# Binding the strand edge of an archease domain

The surface covered by the binder was the edge of a β-sheet, together with the loop and helix beside it, on an archease domain-containing protein from Ignavibacteria. It offered backbone groups for strand pairing amid many charged side chains. The binder was a 65-residue miniprotein. All structures and binding outcomes here came from prediction, and none was measured.

Target sequence: MASKHTYISHTADIAFDVEADSIEELFIESFKGWLESVVEITKFEPSDEIEIKLKSESLEQLLVDFLNEINFLLTVKKVLCLEVKKIEVNANEFLMRVLLGTVELNDNLILKEEIKSVTYHQMEIKNENGKYFVRVVFDI

Starting binder: GPKLRLRVQARALGLSVSVYFDKQGNVVVVPRRDPNFNGEVTDADVERVVQEALDMFYEFVEDEQ

Structure prediction before any mutation:
Amino acid sequence: MASKHTYISHTADIAFDVEADSIEELFIESFKGWLESVVEITKFEPSDEIEIKLKSESLEQLLVDFLNEINFLLTVKKVLCLEVKKIEVNANEFLMRVLLGTVELNDNLILKEEIKSVTYHQMEIKNENGKYFVRVVFDI
Amino acid sequence: GPKLRLRVQARALGLSVSVYFDKQGNVVVVPRRDPNFNGEVTDADVERVVQEALDMFYEFVEDEQ
Repeated sequence: MASKHTYISHTADIAFDVEADSIEELFIESFKGWLESVVEITKFEPSDEIEIKLKSESLEQLLVDFLNEINFLLTVKKVLCLEVKKIEVNANEFLMRVLLGTVELNDNLILKEEIKSVTYHQMEIKNENGKYFVRVVFDI
Repeated sequence: GPKLRLRVQARALGLSVSVYFDKQGNVVVVPRRDPNFNGEVTDADVERVVQEALDMFYEFVEDEQ
């Protein structure tokens, strides 16, 4: 008797679970998960700032839109967001503001992973006993 | 001060609108349609979301003054 499975190389996703005591902390921890997935953090120092305001249609969409905006800045604008300096999330209006410490990168940057997008599909932010939970999935 | 960017995502319309300052300090508005969106978005929908984004951006700029 024999059984096996074989992974195919172009179907990989990156996924991680986040838990936090607040919505703002959930967003920050999701950002940290993204950052650790794409670069070796110790090679970079912040030297500039950007402030972003986002409006979406649900809290889950807002989280996805936040991570996709951060990823867009890296992949298209060559601006790496290294730290969240200030964040405010209005969960009822699906609005957020975030001040980010950043660094501009060279065109020849080598990433740990090249993330195409953050997946909204089946994302759910859960609140259980005063804790928030979400699974974040990246399409690579 | 930090560079300012605003984005409004209207997924129900397959539309997003970004607003920021260019290097000369001019306000730039970039509406973008999702090429994979299967519905229709009217010119009126685009105008409405663009105006919402502009209003929000000017409030954002005022708050940062």

The binder's first strand paired with the target through backbone hydrogen bonds from K3, R5, R7 and Q9 to target E51, K53 and K55. Binder R5 and R7 formed salt bridges with E69 on the target helix, and R11 did so with D65. From the binder's helix, M56, F60, D63 and E64 met the target's sheet.

Each mutant was made from, and compared with, the best design so far, called the parent. All mutations were in the binder.

## 1. Mutant F60L

F60L was expected to weaken binding greatly. On the binder helix, F60 had rested against target E51, I52, K53 and R97. Leucine is smaller and lacks the flat aromatic face, so it may have covered this patch less well. The mutant could not be placed reliably on the target, however, and its contacts remained unknown.

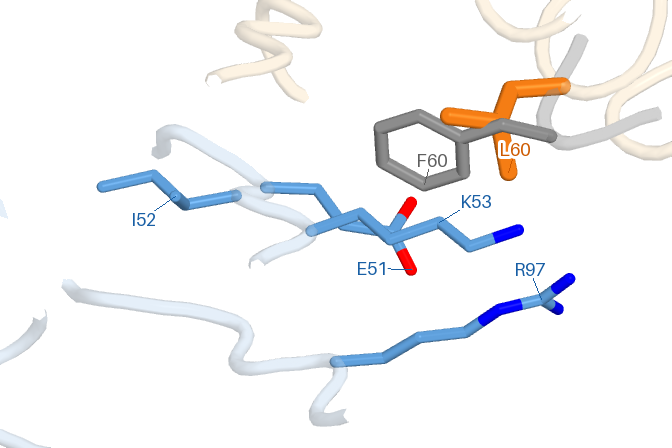
F60L beside target E51, I52, K53 and R97, with the old side chain in gray, the new one in orange and target residues in blue. These views use one predicted model apiece and draw its polar contacts as dashes; some don't hold up in repeat predictions, and the text doesn't count them.

## 2. Mutant L4V/L6F

Against the target, L4V/L6F made for a much worse predicted binder. In the parent's first strand, L4 had only grazed target E51, while L6 lay against target K53. The mutations shortened one side chain and enlarged the other. With no dependable model of the complex, neither could be singled out as the cause.

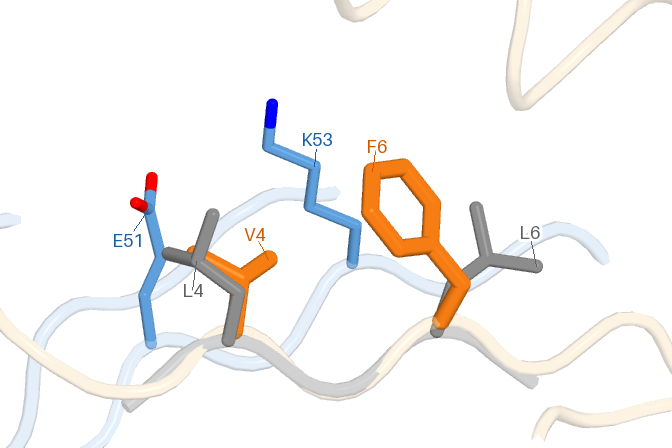
L4V and L6F with target E51 and K53.

## 3. Mutant E64N

With E64N in place, the binder plausibly bound better, according to the prediction. E64, near the end of the binder helix, had formed a salt bridge with target R97 but also sat close to the negative charge of target E51. Neutral asparagine gave up the bridge and hydrogen-bonded to E51 instead. Replacing repulsion with a hydrogen bond probably outweighed the loss. E64N was carried forward.

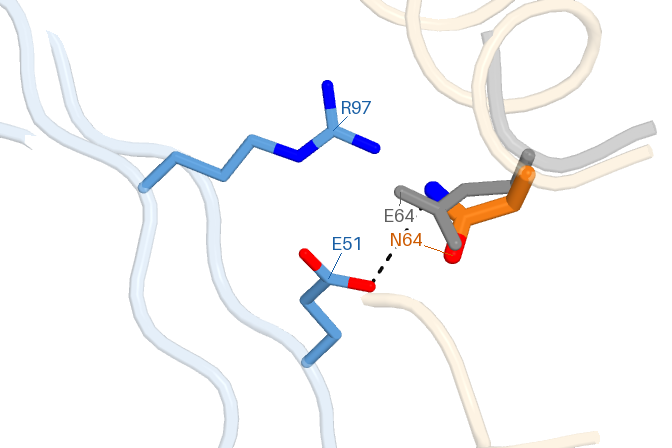
E64N with target E51 and R97.

## 4. Mutant L6D/R11I

L6D/R11I sent predicted affinity sharply down. Binder L6 had leaned on target K53, while R11 had a backbone hydrogen bond to target E57, packing against Q61 and a salt bridge with D65. No trustworthy pose emerged for the mutant. Adding an acid and removing a base may both have been unsuited to this acid-rich site, but their effects could not be separated.

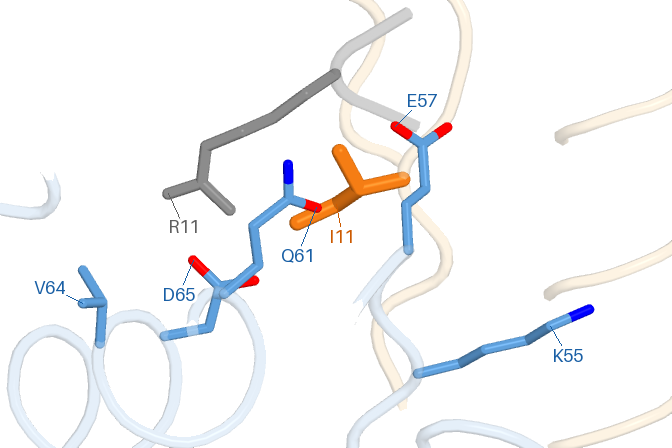
R11I, with the mutant laid onto the earlier design's pose, among target K55, E57, Q61, V64 and D65.

## 5. Mutant D63Y

Placed in the parent, D63Y seemed unfavorable to modelled binding. On the binder helix, D63 had formed a salt bridge with target R97. Tyrosine lay against the same arginine and hydrogen-bonded to it, but carried no charge. In this parent, those contacts apparently did not make up for the ion pair.

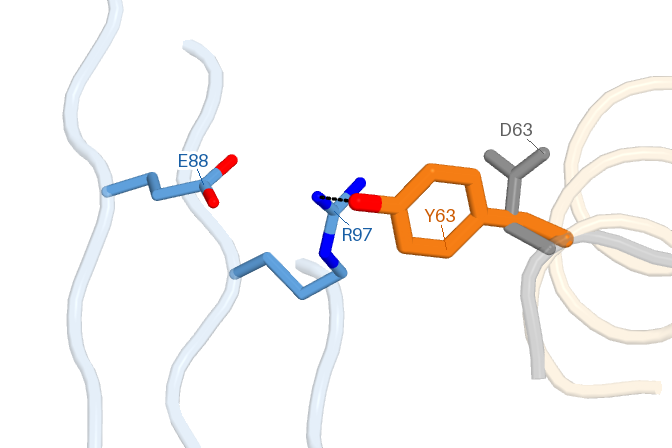
D63Y with target E88 and R97.

## 6. Mutant R11M

Introducing R11M gave much looser predicted binding. Methionine preserved this strand position's backbone hydrogen bond to target E57 and its packing against Q61, but lost the salt bridge with D65. Because methionine is long and flexible like arginine, the comparison pointed to the positive charge as the important feature.

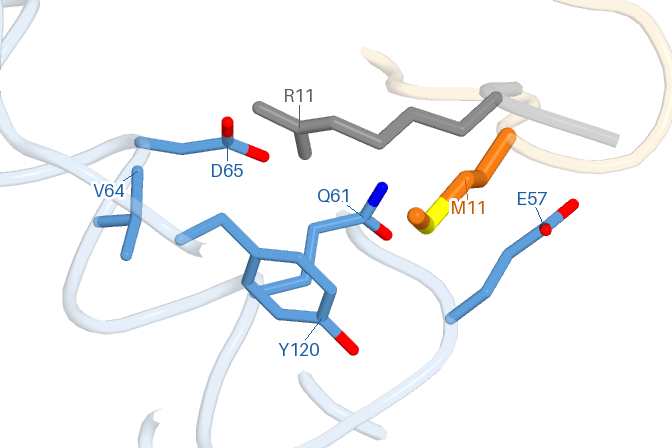
R11M with target E57, Q61, V64, D65 and Y120.

## 7. Mutant R11W

R11W was expected to weaken binding severely. Tryptophan lay against target Q61 and D65 but could not replace arginine's salt bridge, and its backbone bonded to K55 in place of E57. The binder also shifted: its R5 paired with target E49, and its P2 left target I50, E51 and L99. A large ring appeared to be no substitute for the charge, although the movement complicated that reading.

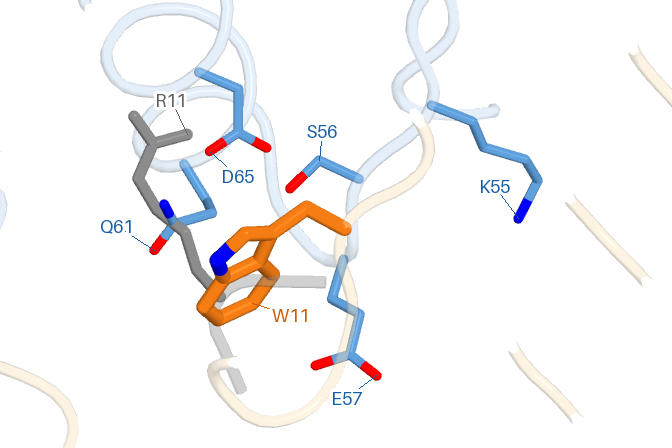
R11W, with the old binder laid onto the new pose, beside target K55, S56, E57, Q61 and D65.

## 8. Mutant L6Q

L6Q made for a worse binder in the computed comparison. Leucine had rested on target K53, whereas glutamine only brushed E51. The binder strand slid, bringing the backbones of its R7 and Q9 opposite target E51 and K53. Lysine has a long hydrocarbon stem, and losing a nonpolar partner for that stem may have contributed to the decline.

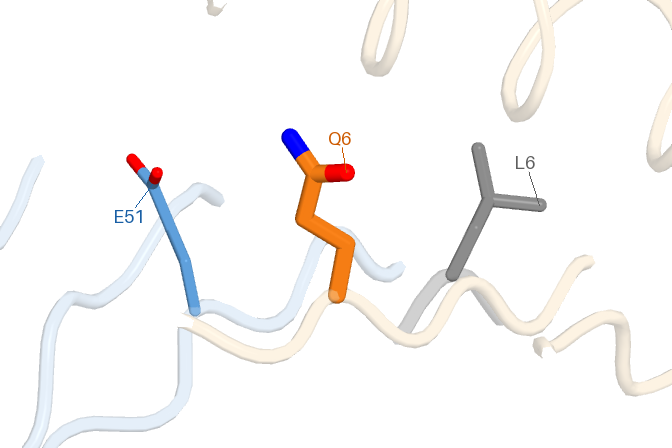
L6Q near target E51, with the old binder laid onto the new pose.

## 9. Mutant Y20E/F60L

With Y20E/F60L in place, the binder was predicted to hold the target better. On the binder's second strand, Y20 had made no lasting contact, but E20 formed a salt bridge with target K77. L60 kept the packing against target E51 and K53 while losing I52 and R97. Binder R5 also settled against target E69 and F72, and R7 against E69.

F60L alone had fared very badly in the starting design, so its effect probably depended on context. Both E64N and Y20E now accompanied it, and the gain could not be assigned to one mutation. Y20E/F60L joined E64N in the parent.

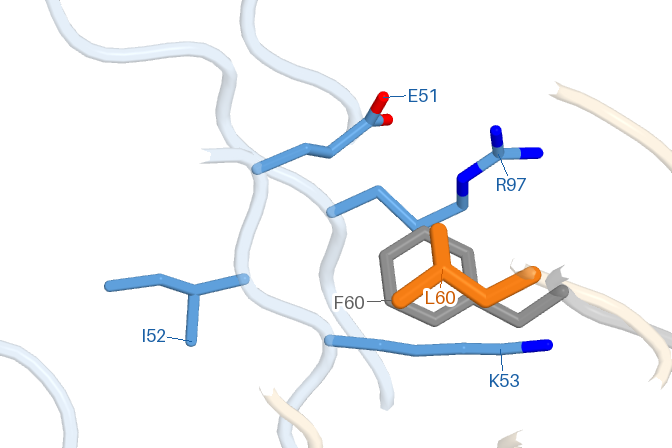
F60L with target E51, I52, K53 and R97.

## 10. Mutant R7D

Predicted affinity fell steeply with R7D. The backbone at this strand position still paired with target K53 and K55, and aspartate touched L54. However, arginine's packing and salt bridge with target E69 gave way to two negative charges close together. Turning attraction into repulsion was the likely cause, even with the strand pairing intact.

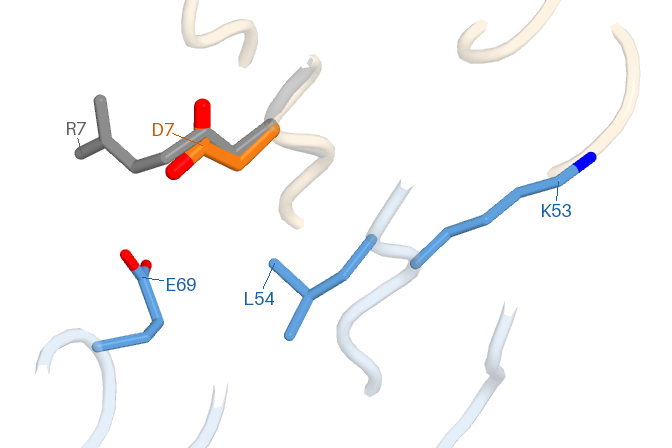
R7D with target K53, L54 and E69.

## 11. Mutant L4R/V8F

In the parent, L4R/V8F appeared to work against predicted binding. Both original strand residues had made only glancing contacts. R4 now formed salt bridges with target E49 and E51 and lay against L99, while F8 met K53. The binder moved as well, and its P2 lost target I50, E51 and L99. The new contacts looked attractive and did not readily explain the decline.

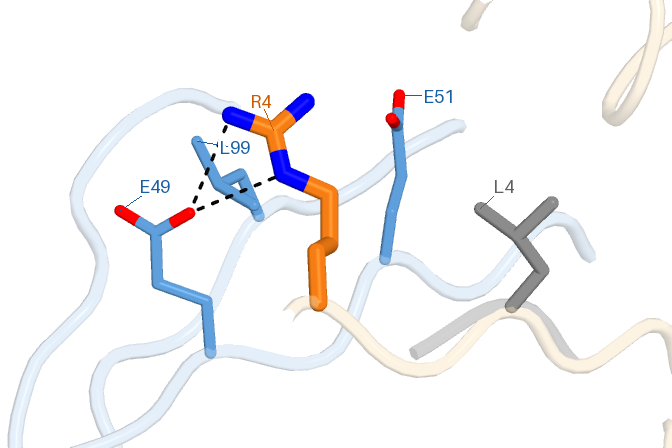
L4R, with the old binder laid onto the new pose, beside target E49, E51 and L99.

## 12. Mutant E20D

Introducing E20D left computed binding roughly steady. Aspartate, one methylene shorter than glutamate, scarcely reached target K77 and lost the salt bridge. Binder R5 also lost contact with target I50. The K77 bridge therefore seemed to contribute little, a further reason for caution in interpreting mutant 9. The parent kept E20.

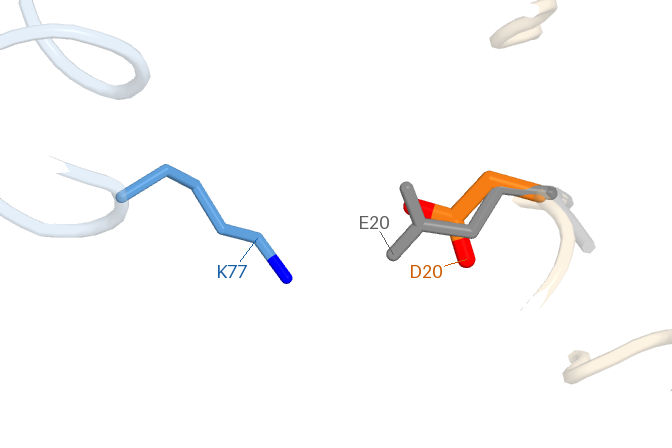
E20D with target K77.

## 13. Mutant R11L

R11L was expected to weaken binding by a wide margin. Leucine retained the backbone hydrogen bond to target E57 and nestled against E57 and Q61. Binder Q9 gained contact with target S56 and a hydrogen bond to D65. As with methionine and tryptophan, though, the salt bridge to D65 was gone, and neutral contacts apparently could not compensate.

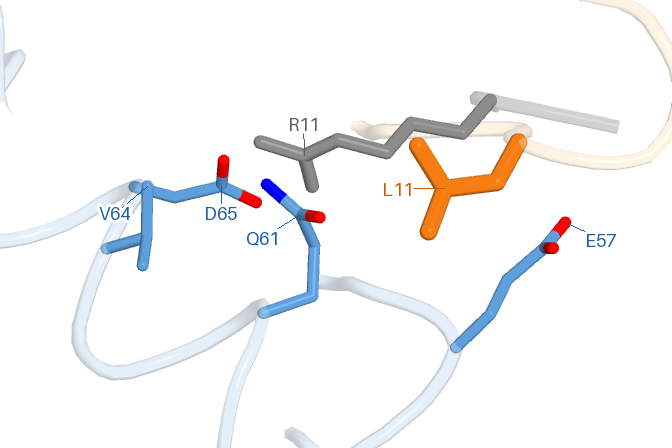
R11L with target E57, Q61, V64 and D65.

## 14. Mutant A10V

Against the target, A10V made for a better predicted binder. Alanine had grazed target E57 and valine merely grazed K55, so direct contact did not explain the gain. The pose changed: binder K3 engaged target D48, L4 met E49, and P2 left E49, I50 and E51.

The strand register, meaning which residues pair across the strands, moved by two positions, so that binder R7 faced target E51 and K53. Valine's preference for β-strands may have helped, but similar slides had accompanied losses in earlier mutants. A10V was carried forward.

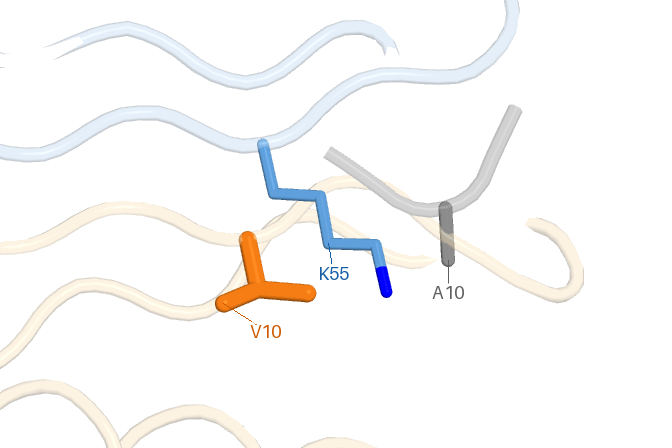
A10V near target K55, with the old binder laid onto the new pose.

## 15. Mutant P2K/V46I

With P2K/V46I in place, the modelled binder bound about as well as the parent. In the binder's opening loop, P2 had touched target D48. Lysine extended this to S47 and E49, forming a salt bridge with the latter, but also approached the positive charge of target K85. These effects may have cancelled. On the binder helix, neither V46 nor I46 made a persistent target contact. Neither mutation was kept.

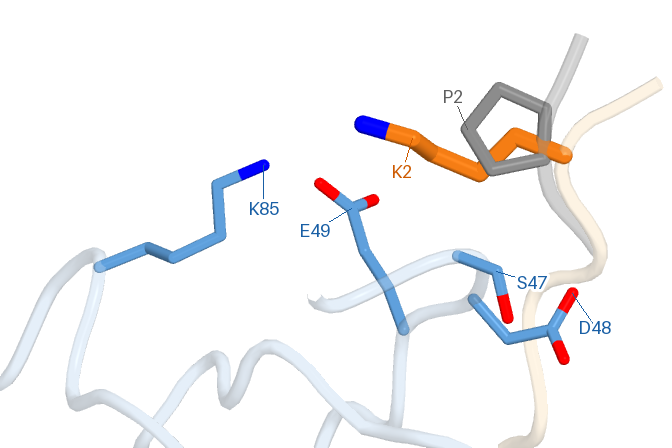
P2K with target S47, D48, E49 and K85.

## 16. Mutant D63W

D63W seemed inconsequential for predicted binding. Tryptophan stayed against target R97 but gave up aspartate's salt bridge, so that bridge was not always needed. Tyrosine had fared worse here, though in a different parent and pose. Either that context or the broader ring of tryptophan might account for the difference. The parent kept D63.

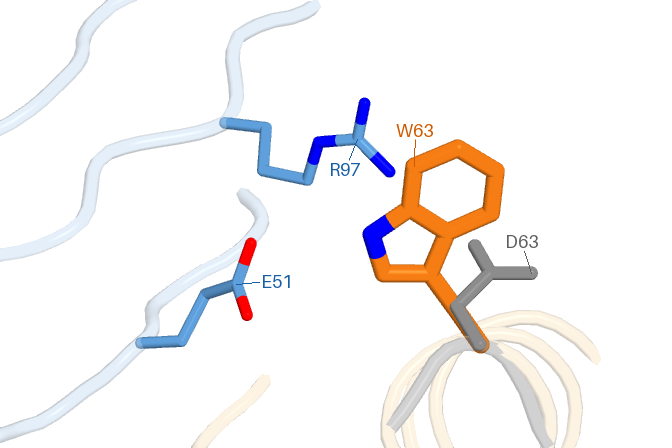
D63W with target E51 and R97.

## 17. Mutant R7H

Introducing R7H led to looser computed binding. Arginine had formed a salt bridge with target E69 and rested against F72. Histidine, shorter and mostly neutral, touched L54 and E69 and hydrogen-bonded to the latter, while its backbone returned to the earlier pairing with target K53 and K55. Together with R7D, this suggested that E69 was best met by a positive charge. R7 was retained.

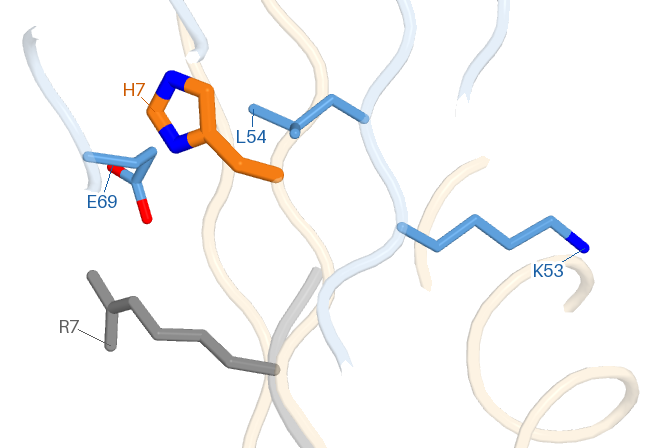
R7H, with the old binder laid onto the new pose, beside target K53, L54 and E69.

## The best design and what the target wanted

The best design was mutant 14, which carried A10V/Y20E/F60L/E64N. Its predicted binding was far better than that of the starting design, and its interface was modelled with confidence.

Final binder: GPKLRLRVQVRALGLSVSVEFDKQGNVVVVPRRDPNFNGEVTDADVERVVQEALDMFYELVEDNQ

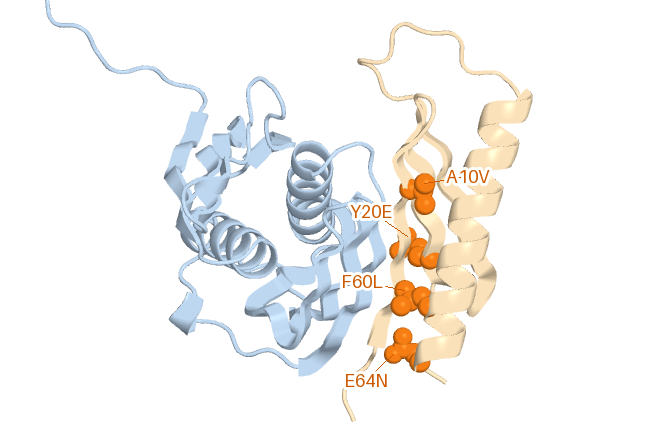
The whole final complex, with the target in pale blue, the binder in pale orange and side chains that differ from the start as orange spheres.

The predictions favored a binder strand whose positions 3, 5, 7, 9 and 11 paired with the backbone of target E49, E51, K53 and K55 while offering long, positive side chains to nearby acids. The clearest preferences were for binder R11 against target D65 and binder R7 against target E69. Binder K3 and R5 also formed salt bridges with target E104, although neither was mutated. Between these positions, leucine at 6 and valine at 10 were the preferred residues among those tried.

On the binder helix, the favored arrangement laid nonpolar M56 and L60 across target E51, K53 and K55. Binder E52 and E59 met the two lysines, and neutral N64 hydrogen-bonded to target E51. Leucine at 60 succeeded only in company with N64 and E20. Position 20 accepted either acid, and position 63 accepted aspartate or tryptophan in the final background.

The predictions argued against removing the positive charge at binder position 7 or 11, placing an acid beside target E69 or E51, and making binder position 6 polar. Extra bulk or extra salt bridges did not reliably improve predicted binding, so each mutation had to be judged together with the pose of the whole binder.